Antibody mutations against a subtilisin inhibitor domain protein

The target here is a subtilisin inhibitor domain-containing protein from the bacterium Actinosynnema, a relative of small proteins that block subtilisin-like proteases. The binder is an antibody Fv made of a heavy chain variable domain (HC) and a light chain variable domain (LC). Residues are numbered sequentially along each chain as shown.

Target sequence: MHAKATGLLTALVVAGVVLTPQASAAEATWTDVELMVVHDHGSAVKARLICPPTEESTHPDSQAACAALDAVAGDLDALPVDDQAQCTYEWMPLTASATGMINGTSVQWERQYPNQCVLDSTTGVVFAVEASQPA

Starting design: VH: QVQLVQSGAEVKKPGSSVKVSCKASGGTFSNRRYSWVRQAPGQGLEWMGSIRASDGKTNYAQKFQGRVTITADESTSTAYMELSSLRSEDTAVYYCARNFHHQLDHWGQGTLVTVSS VL: DIQMTQSPSSVSASVGDRVTITCRASQGIDHGLNWYQQKPGKAPKLLIYAAKILESGVPSRFSGSGSGTDFTLTISSLQPEDFATYYCQQHYSSWTFGQGTKVEIK

In silico complex, binder last:
């Protein structure tokens, strides 16, 4: 089920001008994106993230992931960095990718990270997909 | 695409202060961290400090602690750097840059600040 | 602060040459090192982060290697647009930059 935001605009009429109430609804934007994390040894995990969440969404915490993505208007590069994370820079590289639709816009996004800790601290719950399907 | 546009060049006297602005567009501002880096003429790069726009939390390089103040205004998507007690060796181009974790992936055009008597 | 020492301070090379720039940290920094390119009159541009990861849009002739204290930026086949100054930067403790290496085309 899709949630829509509804807004109401009221025009005030003075001296012969008609009040025209206008309802505006923020158009619900659909997200359906495949999130994948590929390790340098070849193993991969993927999840389908659907916002608003449905049963087809396989992300381990779709509600939290959708909320996090909405908070940055779908900009994956703007996901909040956890400055308190104490990551080493051990070289255990992985690649995160997102392919599909975010907020009705086609996305093909990919970023490398030096290790899991840096990925987690950079992308939060959105790419927390390790409990999902092996690829 | 993210763009960082800085305020114009300034000429200052020793002992005064300068405040340089950096307006961000083309992306989200509030959850990002912004750094300031300067470059004296013919010299290398020097990191001064950073701010996270959403909560105003700053980190300053020890060299500038007490002289630099970095602020952000979410309503205008603008970061600011103020350097006080200016000396001639503070003559430099001052850059703002957006952090991506521990690297600077987008840079402003730079602001020349000249300190002379 | 961690001192970053680059060498050489400048290099003069021809188009097509392999150019190697080194950066040495005064203490171990794991892979906590970035490389930037700066052309005259322009802001720096990120090339490589985490010592080895190429930033999006950077040509594959650029590569980074090393860990700990000794790091290398390599340009496998120098192009005319690669004339610039190159800086390393550590982020292990209180960010510092190397002094730069100027690459000049013969």
């Amino acid at each position: 089920m899709h949630a829509k935001a509804t807004g109401l605009l009221t025009a005030l009429v003075v001296a012969g001008v008609v009040l025209t109430p206008q309802a505006s609804a923020a158009e619900a934007t659909w997200t359906d994106v495949e999130l994948m994390v590929v390790h340098d040894h070849g193993s991969a995990v993927k999840a389908r993230l659907i916002c608003p969440p449905t049963e087809e969404s396989t992300h381990p915490d779709s509600q939290a992931a959708c909320a996090a993505l909405d908070a940055v208007a779908g900009d994956l590069d703007a996901l909040p960095v956890d400055d308190q994370a104490q990551c080493t820079y051990e070289w255990m590289p992985l690649t995160a990718s997102a392919t599909g639709m975010i907020n009705g816009t086609s996305v093909q996004w990919e970023r490398q990270y030096p290790n899991q800790c840096v990925l987690d601290s950079t992308t939060g719950v959105v790419f927390a997909v390790e409990a999902s399907q092996p690829a | 695409q993210v763009q960082l546009v800085q305020s114009g060049a300034e000429v200052k006297k020793p002992g005064s202060s300068v405040k340089v602005s950096c307006k961000a567009s083309g992306g989200t501002f509030s959850n990002r961290r912004y750094s300031w880096v300067r470059q004296a003429p013919g010299q290398g790069l020097e990191w001064m400090g950073s701010i996270r726009a959403s909560d105003g939390k700053t980190n300053y390089a020890q060299k500038f602690q007490g002289r630099v103040t970095i602020t952000a205004d979410e309503s205008t998507s603008t970061a600011y750097m103020e350097l006080s007690s200016l000396r001639s060796e503070d003559t430099a181009v001052y850059y703002c840059a957006r952090n991506f974790h521990h690297q600077l992936d987008h840079w402003g055009q730079g602001t020349l600040v000249t300190v002379s008597s | 602060d961690i001192q970053m020492t680059q060498s050489p301070s400048s290099v003069s090379a021809s188009v097509g040459d392999r150019v190697t720039i080194t950066c040495r940290a005064s203490q171990g920094i794991d892979h906590g090192l970035n490389w930037y390119q700066q052309k005259p009159g322009k802001a720096p541009k990120l090339l490589i982060y985490a010592a080895k990861i190429l930033e999006s849009g950077v040509p594959s002739r650029f590569s980074g290697s090393g860990s700990g204290t000794d790091f290398t930026l390599t340009i496998s086949s120098l192009q005319p647009e690669d004339f610039a100054t190159y800086y390393c930067q550590q982020h292990y403790s209180s960010w510092t930059f190397g002094q730069g290496t100027k690459v000049e085309i013969k």

Every structure and outcome below is computed, not measured: a structure prediction model supplies both the poses and the ranking, and no assay has tested them.

In its modelled pose, the starting design sat across helical and loop segments of the target and the strand at R111 to Y113. On the heavy chain, T28, R32 and R33 in CDR-H1 and R52 in CDR-H2 faced the target's V72, D77, A78 and D83. R33 and R52 both formed salt bridges with D83. The CDR-H3 residues F100, H101 and H102 touched the target's R111, V81 and Y89 respectively. The light chain gathered around two target aromatics, Y89 and W91, using D30, H31, A50, K52, I53 and H91, while its E55 paired with the target's R111. This design was the first baseline; a mutant replaced it only if it was predicted to bind better.

The first design carried HC N31→K + HC R32→K, neighbors in CDR-H1. Its predicted binding was greatly reduced, and the baseline stayed. N31 had made only light contact with the target's A71, V72, A78 and P80, whereas R32 had hydrogen-bonded to the backbone of D77 and lain against A78. Neither lysine could be placed with confidence. Lysine keeps the positive charge of arginine but has a smaller polar group, which may have been a poorer substitute at position 32; the pair does not show which change mattered.

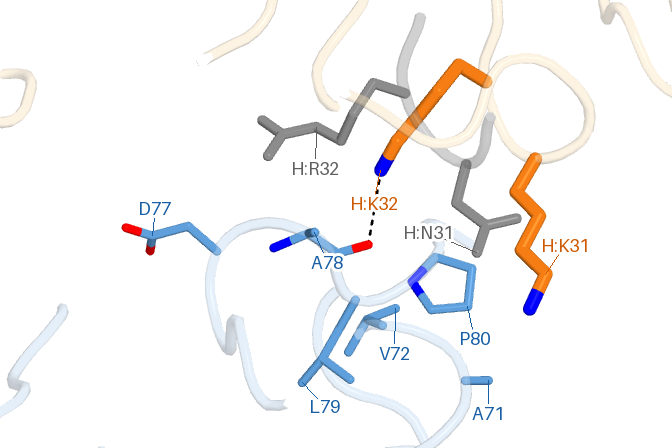
HC N31→K and R32→K (orange) over the original side chains (gray), with the target's A71, V72, D77, A78, L79 and P80 in blue. Only one of the repeated predictions is pictured each time, with dashes for its possible hydrogen bonds; the text counts only contacts that most of the models share.

The next design combined HC R52→G in CDR-H2 with LC K52→M in CDR-L2. Predicted binding was unchanged, so the baseline was kept. Glycine has no side chain to pair with the target's D83, and that salt bridge vanished. M52 still covered the target's W91, as the lysine had. The pose also shifted: HC R32 left D77 and A78 for V81, joined there by HC F100, and the backbone of HC N31 bonded to that of D83. These new contacts may have offset the lost charge pair.

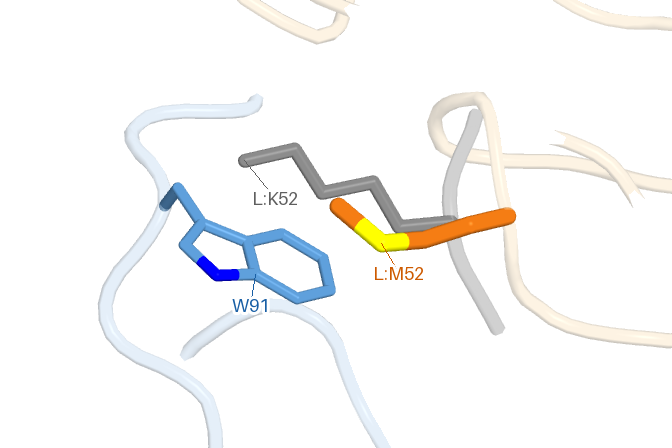
LC K52→M beside the target's W91.

HC R32→K returned, this time with LC H91→K in CDR-L3, and the result was much inferior by the score. The baseline stood. R32 had held the D77 backbone and A78, and LC H91 had rested on the target's Y89; neither replacement lysine had a trustworthy position. At position 91, a flexible charged chain is probably a weaker partner for an aromatic tyrosine than histidine's flat ring, although the two mutations cannot be separated.

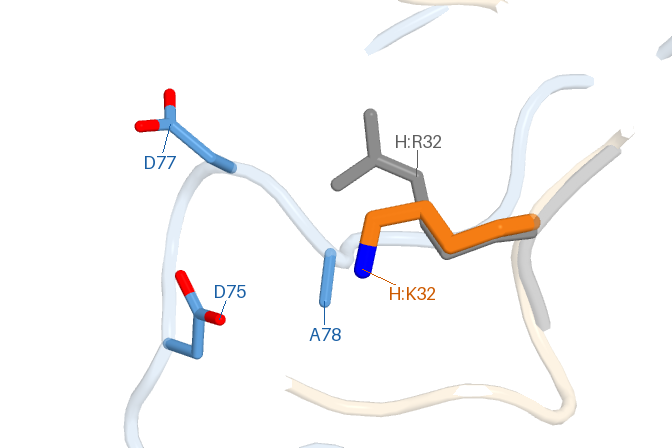
HC R32→K, laid onto the earlier design's pose, near the target's D75, D77 and A78.

HC R33→P, made alone, left predicted binding unchanged, and the baseline was retained. Proline cannot form the salt bridge that R33 had made with the target's D83, and it found no steady contact of its own. HC R52 lost its salt bridge with D83 as well. In exchange, HC R32 formed one with D77, T28 hydrogen-bonded to D75, and F100 moved against D77. A plausible reading is that charge pairing shifted from one target aspartate to another.

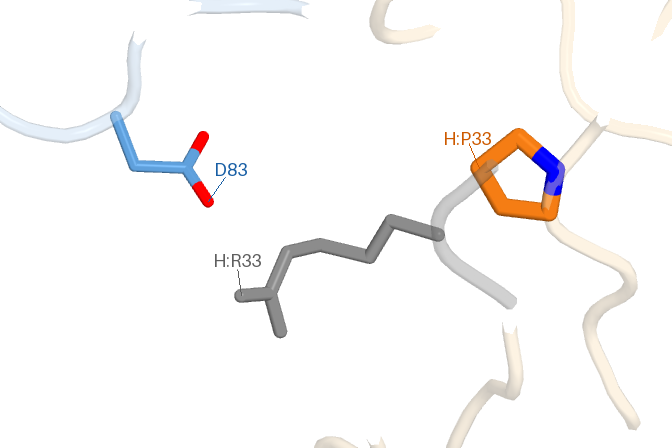
HC R33→P near the target's D83.

With HC T28→R + LC I53→S, the design was expected to be a far weaker binder, and it was set aside. T28 had touched the target's V72 and A78, while I53 had covered a broad patch of W91, Q112, Y113 and P114. Neither new residue was confidently placed. Serine is smaller and more polar than isoleucine, so it probably fills that patch poorly, but the arginine may also have contributed.

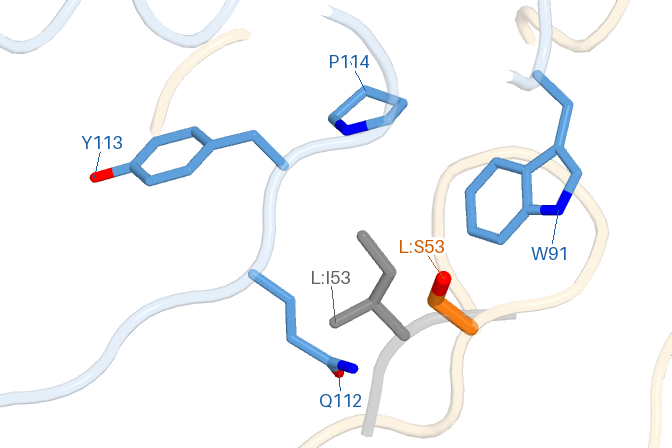
LC I53→S near the target's W91, Q112, Y113 and P114.

HC R32→E, a single mutation, was strongly disfavored by the calculation, leaving the baseline in place. It swapped a positive side chain for a negative one beside the target's D77, and the glutamate had no reliable pose. Repulsion between like charges is a likely contributor.

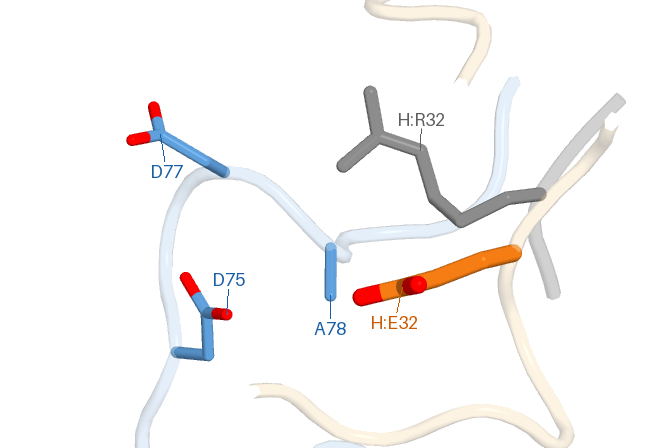
HC R32→E near the target's D75, D77 and A78.

HC R32→M, also alone, gave unchanged predicted binding and was not carried forward. Methionine gave up arginine's hydrogen bond to the D77 backbone but kept the contact with the target's A78. Elsewhere, HC T28 bonded to the backbone of V72, F100 reached D77, and H101 hydrogen-bonded to Y89. A long, flexible nonpolar chain seems tolerable here, perhaps with help from these gains.

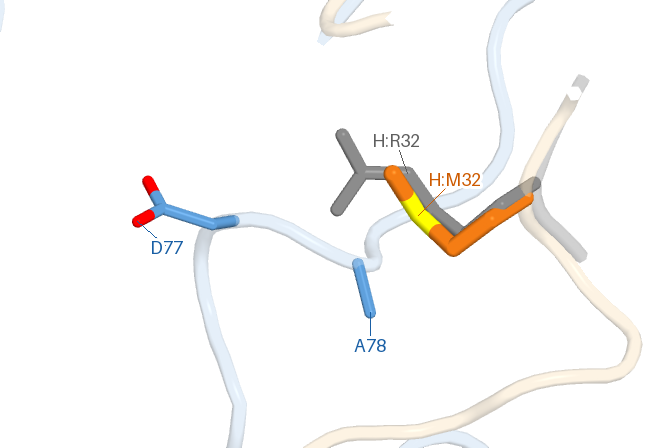
HC R32→M near the target's D77 and A78.

LC H31→Q + LC K52→R underperformed in silico, and the baseline remained. H31 in CDR-L1 had hydrogen-bonded to the backbone of Y89 and packed against both Y89 and W91; K52 had also covered W91. Both replacements lacked a confident pose. Glutamine can hydrogen-bond but has no aromatic ring to set against the target's two, which may explain part of the loss. The share due to arginine is unknown.

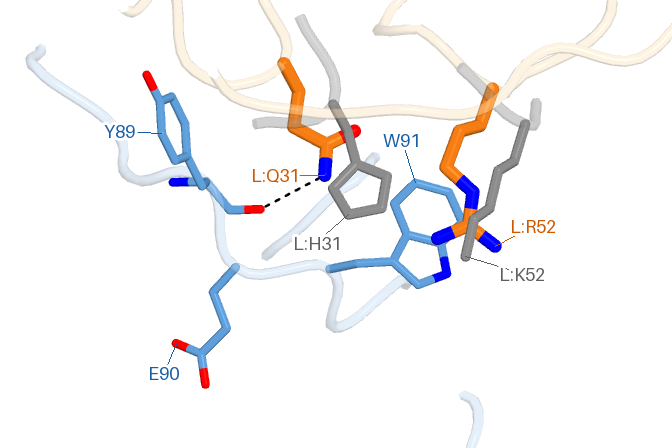
LC H31→Q and K52→R near the target's Y89, E90 and W91.

HC H101→F + HC H102→N, side by side in CDR-H3, outperformed the baseline in silico and became the new one. H101 had touched only V81. F101 reached V81, D83, V118, S121 and T122 on the target, a much wider area, while N102 retained only a light touch on Y89 where H102 had packed. HC N31 and R32 also gained hydrogen bonds to the backbones of A78 and L79. The larger nonpolar ring probably suits the valines, but the gain belongs to the pair.

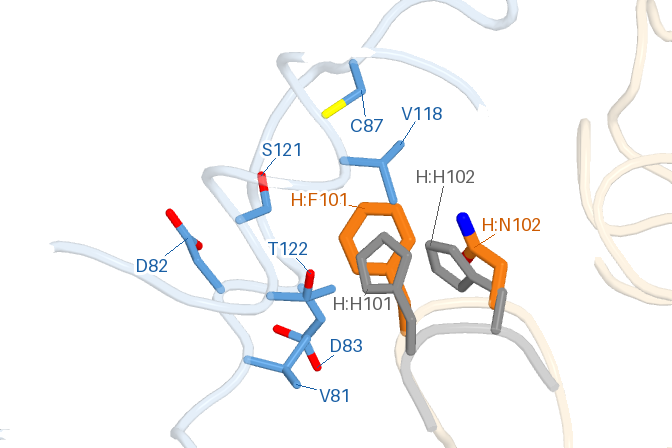
HC H101→F and H102→N near the target's V81, D82, D83, C87, V118, S121 and T122.

On this new baseline, HC R32→F was predicted to bind far more weakly and was dropped. R32 now hydrogen-bonded to the backbones of both D77 and L79 and lay against A78; phenylalanine held no steady contact, and HC F100 lost its place on the target's R111. Losing hydrogen bonds cannot be the whole story, since methionine had also lost one without penalty in the earlier baseline. The ring's bulk and stiffness may fit less well.

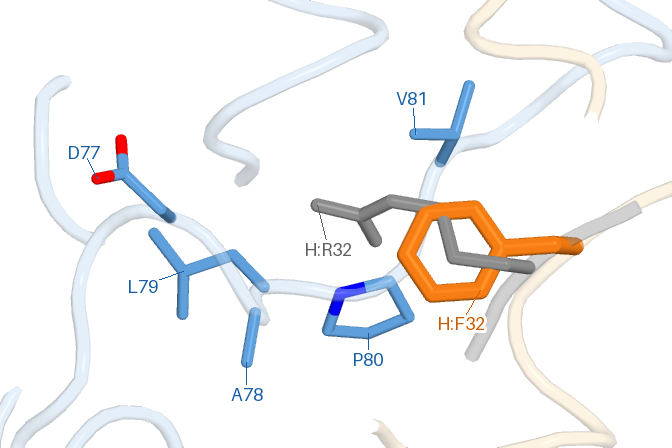
HC R32→F near the target's D77, A78, L79, P80 and V81.

HC R32→Q + HC Q103→N was much inferior by the score, and the baseline held. Q32 only grazed the target's A78, without arginine's bonds to the D77 and L79 backbones, and HC N31 lost its bond to the A78 backbone. Q103, in CDR-H3, had made only slight contact with R111, and N103 made none that was steady. Glutamine is polar but shorter than arginine and uncharged, which may limit its reach, though the companion mutation leaves some doubt.

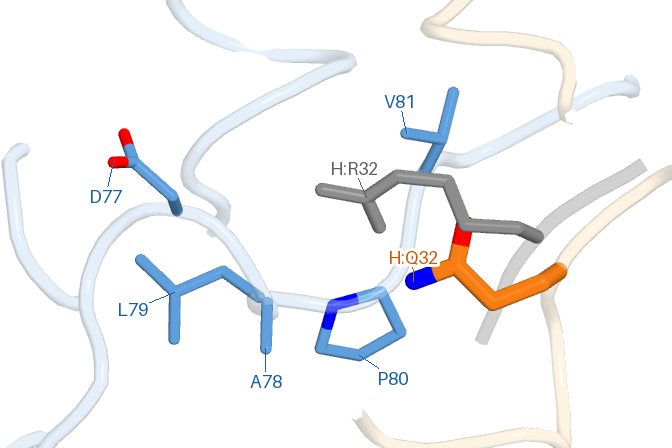
HC R32→Q near the target's D77, A78, L79, P80 and V81.

HC R33→N + HC R52→Y greatly reduced predicted binding, so neither was kept. Both arginines had formed salt bridges with the target's D83. N33 replaced its salt bridge with several hydrogen bonds to D83, and Y52 kept only the contact with Q84 that R52 already had. Meanwhile, HC N31 lost A78 and P80, and R32 lost its bond to the D77 backbone. Removing two positive charges next to an aspartate is a reasonable explanation, but it is incomplete, since R33→P had cost both salt bridges without penalty in the earlier baseline.

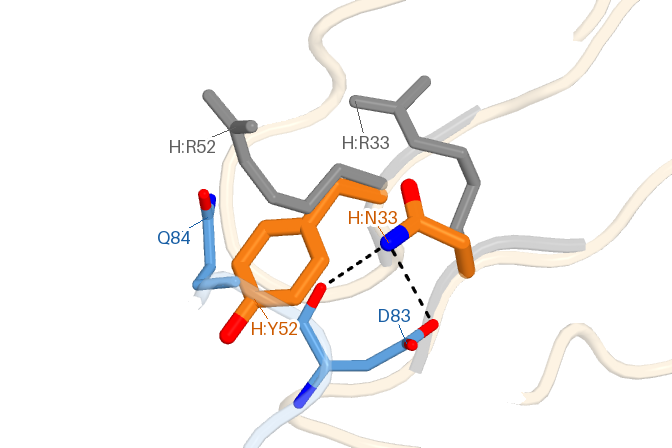
HC R33→N and R52→Y near the target's D83 and Q84, with the old binder laid onto the new pose.

HC R32→V + LC E55→Q was strongly disfavored by the calculation, and the baseline stayed. Valine is too short and nonpolar to replace R32's hydrogen bonds to the D77 and L79 backbones. E55, in CDR-L2, had paired with the target's R111, and glutamine carries no charge with which to do so. Neither new residue was confidently posed, and either loss could have contributed.

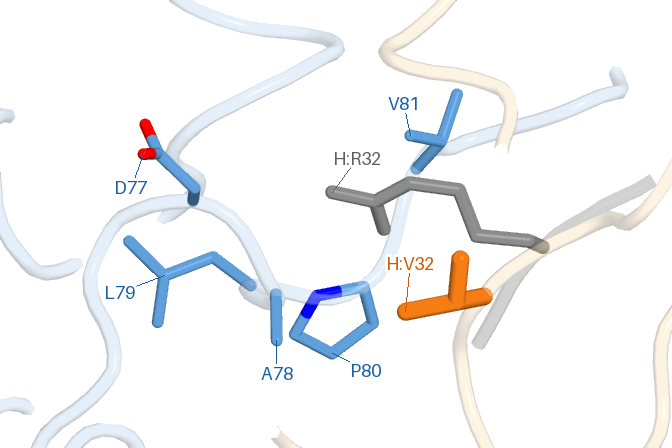
HC R32→V near the target's D77, A78, L79, P80 and V81.

LC G32→A, a single mutation in CDR-L1, was favored by the calculation and became the new baseline. Glycine had only brushed the target's Y89; alanine packed against it. The added methyl group, small and nonpolar, probably accounts for the firmer contact, and here the improvement belongs to one mutation.

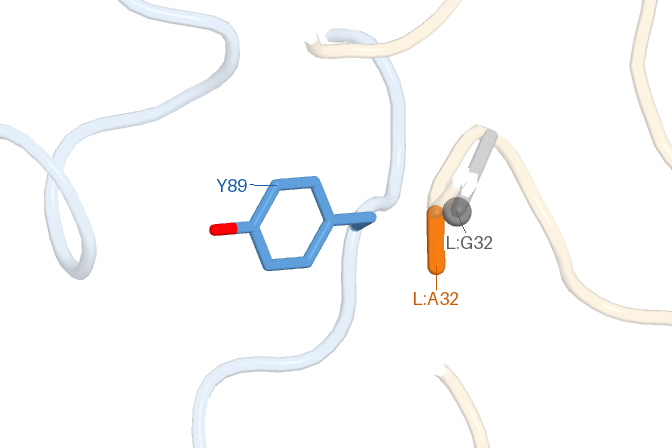
LC G32→A near the target's Y89.

LC K52→W, again alone, was expected to be a much weaker binder and was rejected. W52 still packed on the target's W91, so that contact does not explain the drop. HC R32 gained V81, but LC H31 lost its packing on Y89. The large indole may have disturbed its surroundings, though the contacts do not settle the matter.

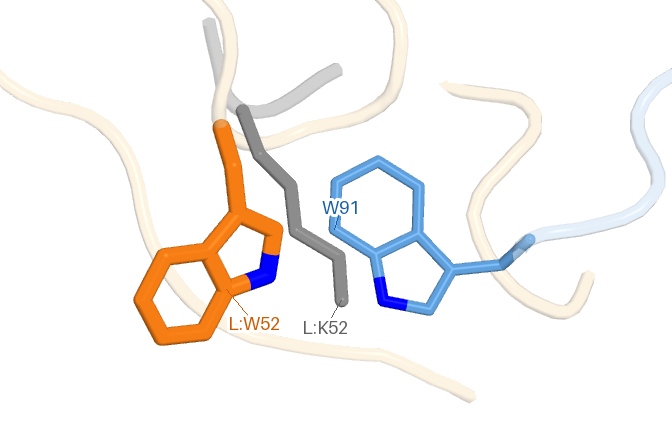
LC K52→W near the target's W91.

HC T28→F + LC K52→L was superior by the score and was carried forward. T28 had held no steady contact in the current baseline, while F28 packed on the target's V72 and A78. L52 stayed on W91 as the lysine had, and HC R32 gained contact with V81. A nonpolar ring probably suits V72 and A78 better than small, polar threonine, but the leucine may share the credit.

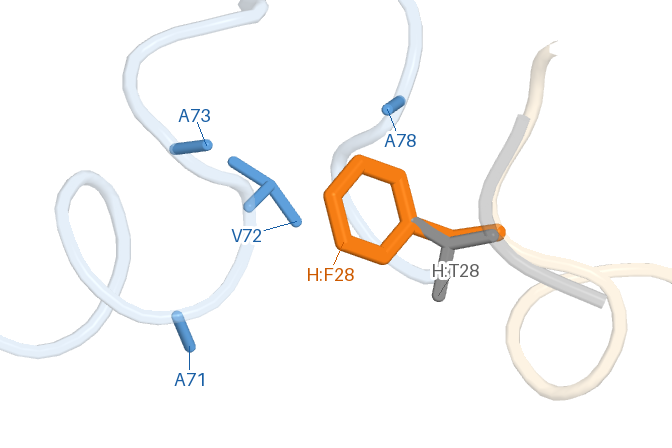
HC T28→F near the target's A71, V72, A73 and A78.

This was the best design overall, predicted to bind far better than the starting one. It carries HC T28→F, H101→F and H102→N with LC G32→A and K52→L.

Final design: VH: QVQLVQSGAEVKKPGSSVKVSCKASGGFFSNRRYSWVRQAPGQGLEWMGSIRASDGKTNYAQKFQGRVTITADESTSTAYMELSSLRSEDTAVYYCARNFFNQLDHWGQGTLVTVSS VL: DIQMTQSPSSVSASVGDRVTITCRASQGIDHALNWYQQKPGKAPKLLIYAALILESGVPSRFSGSGSGTDFTLTISSLQPEDFATYYCQQHYSSWTFGQGTKVEIK

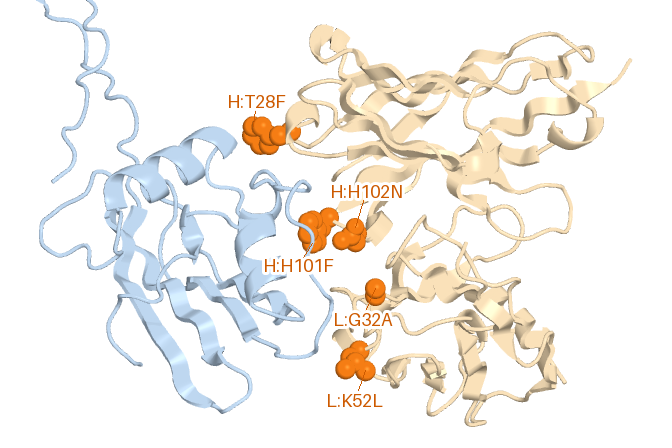
The whole final complex, with the target in pale blue, the binder in pale orange and the side chains that differ from the start as orange spheres.

What does this target want from a binder? The predictions favor nonpolar aromatic side chains at two heavy chain positions: F28 against the target's V72 and A78, and F101 in the region of V81, V118, S121 and T122. Each arrived with a partner mutation, so the lesson is likely rather than isolated.

At HC 32, arginine is the safest choice, bonding to the backbones of D77 and L79. Methionine matched it in the starting design, but glutamate and phenylalanine, each tested alone, were much worse. Lysine, glutamine and valine also fared badly, though only in combinations. Near D83, positive charge at HC 33 and 52 looks useful but not strictly required: proline at 33 was tolerated, as was glycine at 52 alongside a light chain change, whereas replacing both arginines together was costly.

On the light chain, alanine at 32 is favored against Y89. At 52, leucine and methionine appeared in designs that did well or held even, while tryptophan alone was harmful. Keeping H31 and H91 near Y89, I53 over the W91 to P114 patch, and E55 opposite R111 is prudent, although their replacements were tested only in pairs. Above all, the predictions advise against negative charge beside D77, and against assuming that a retained contact, or even several new hydrogen bonds, guarantees a better design.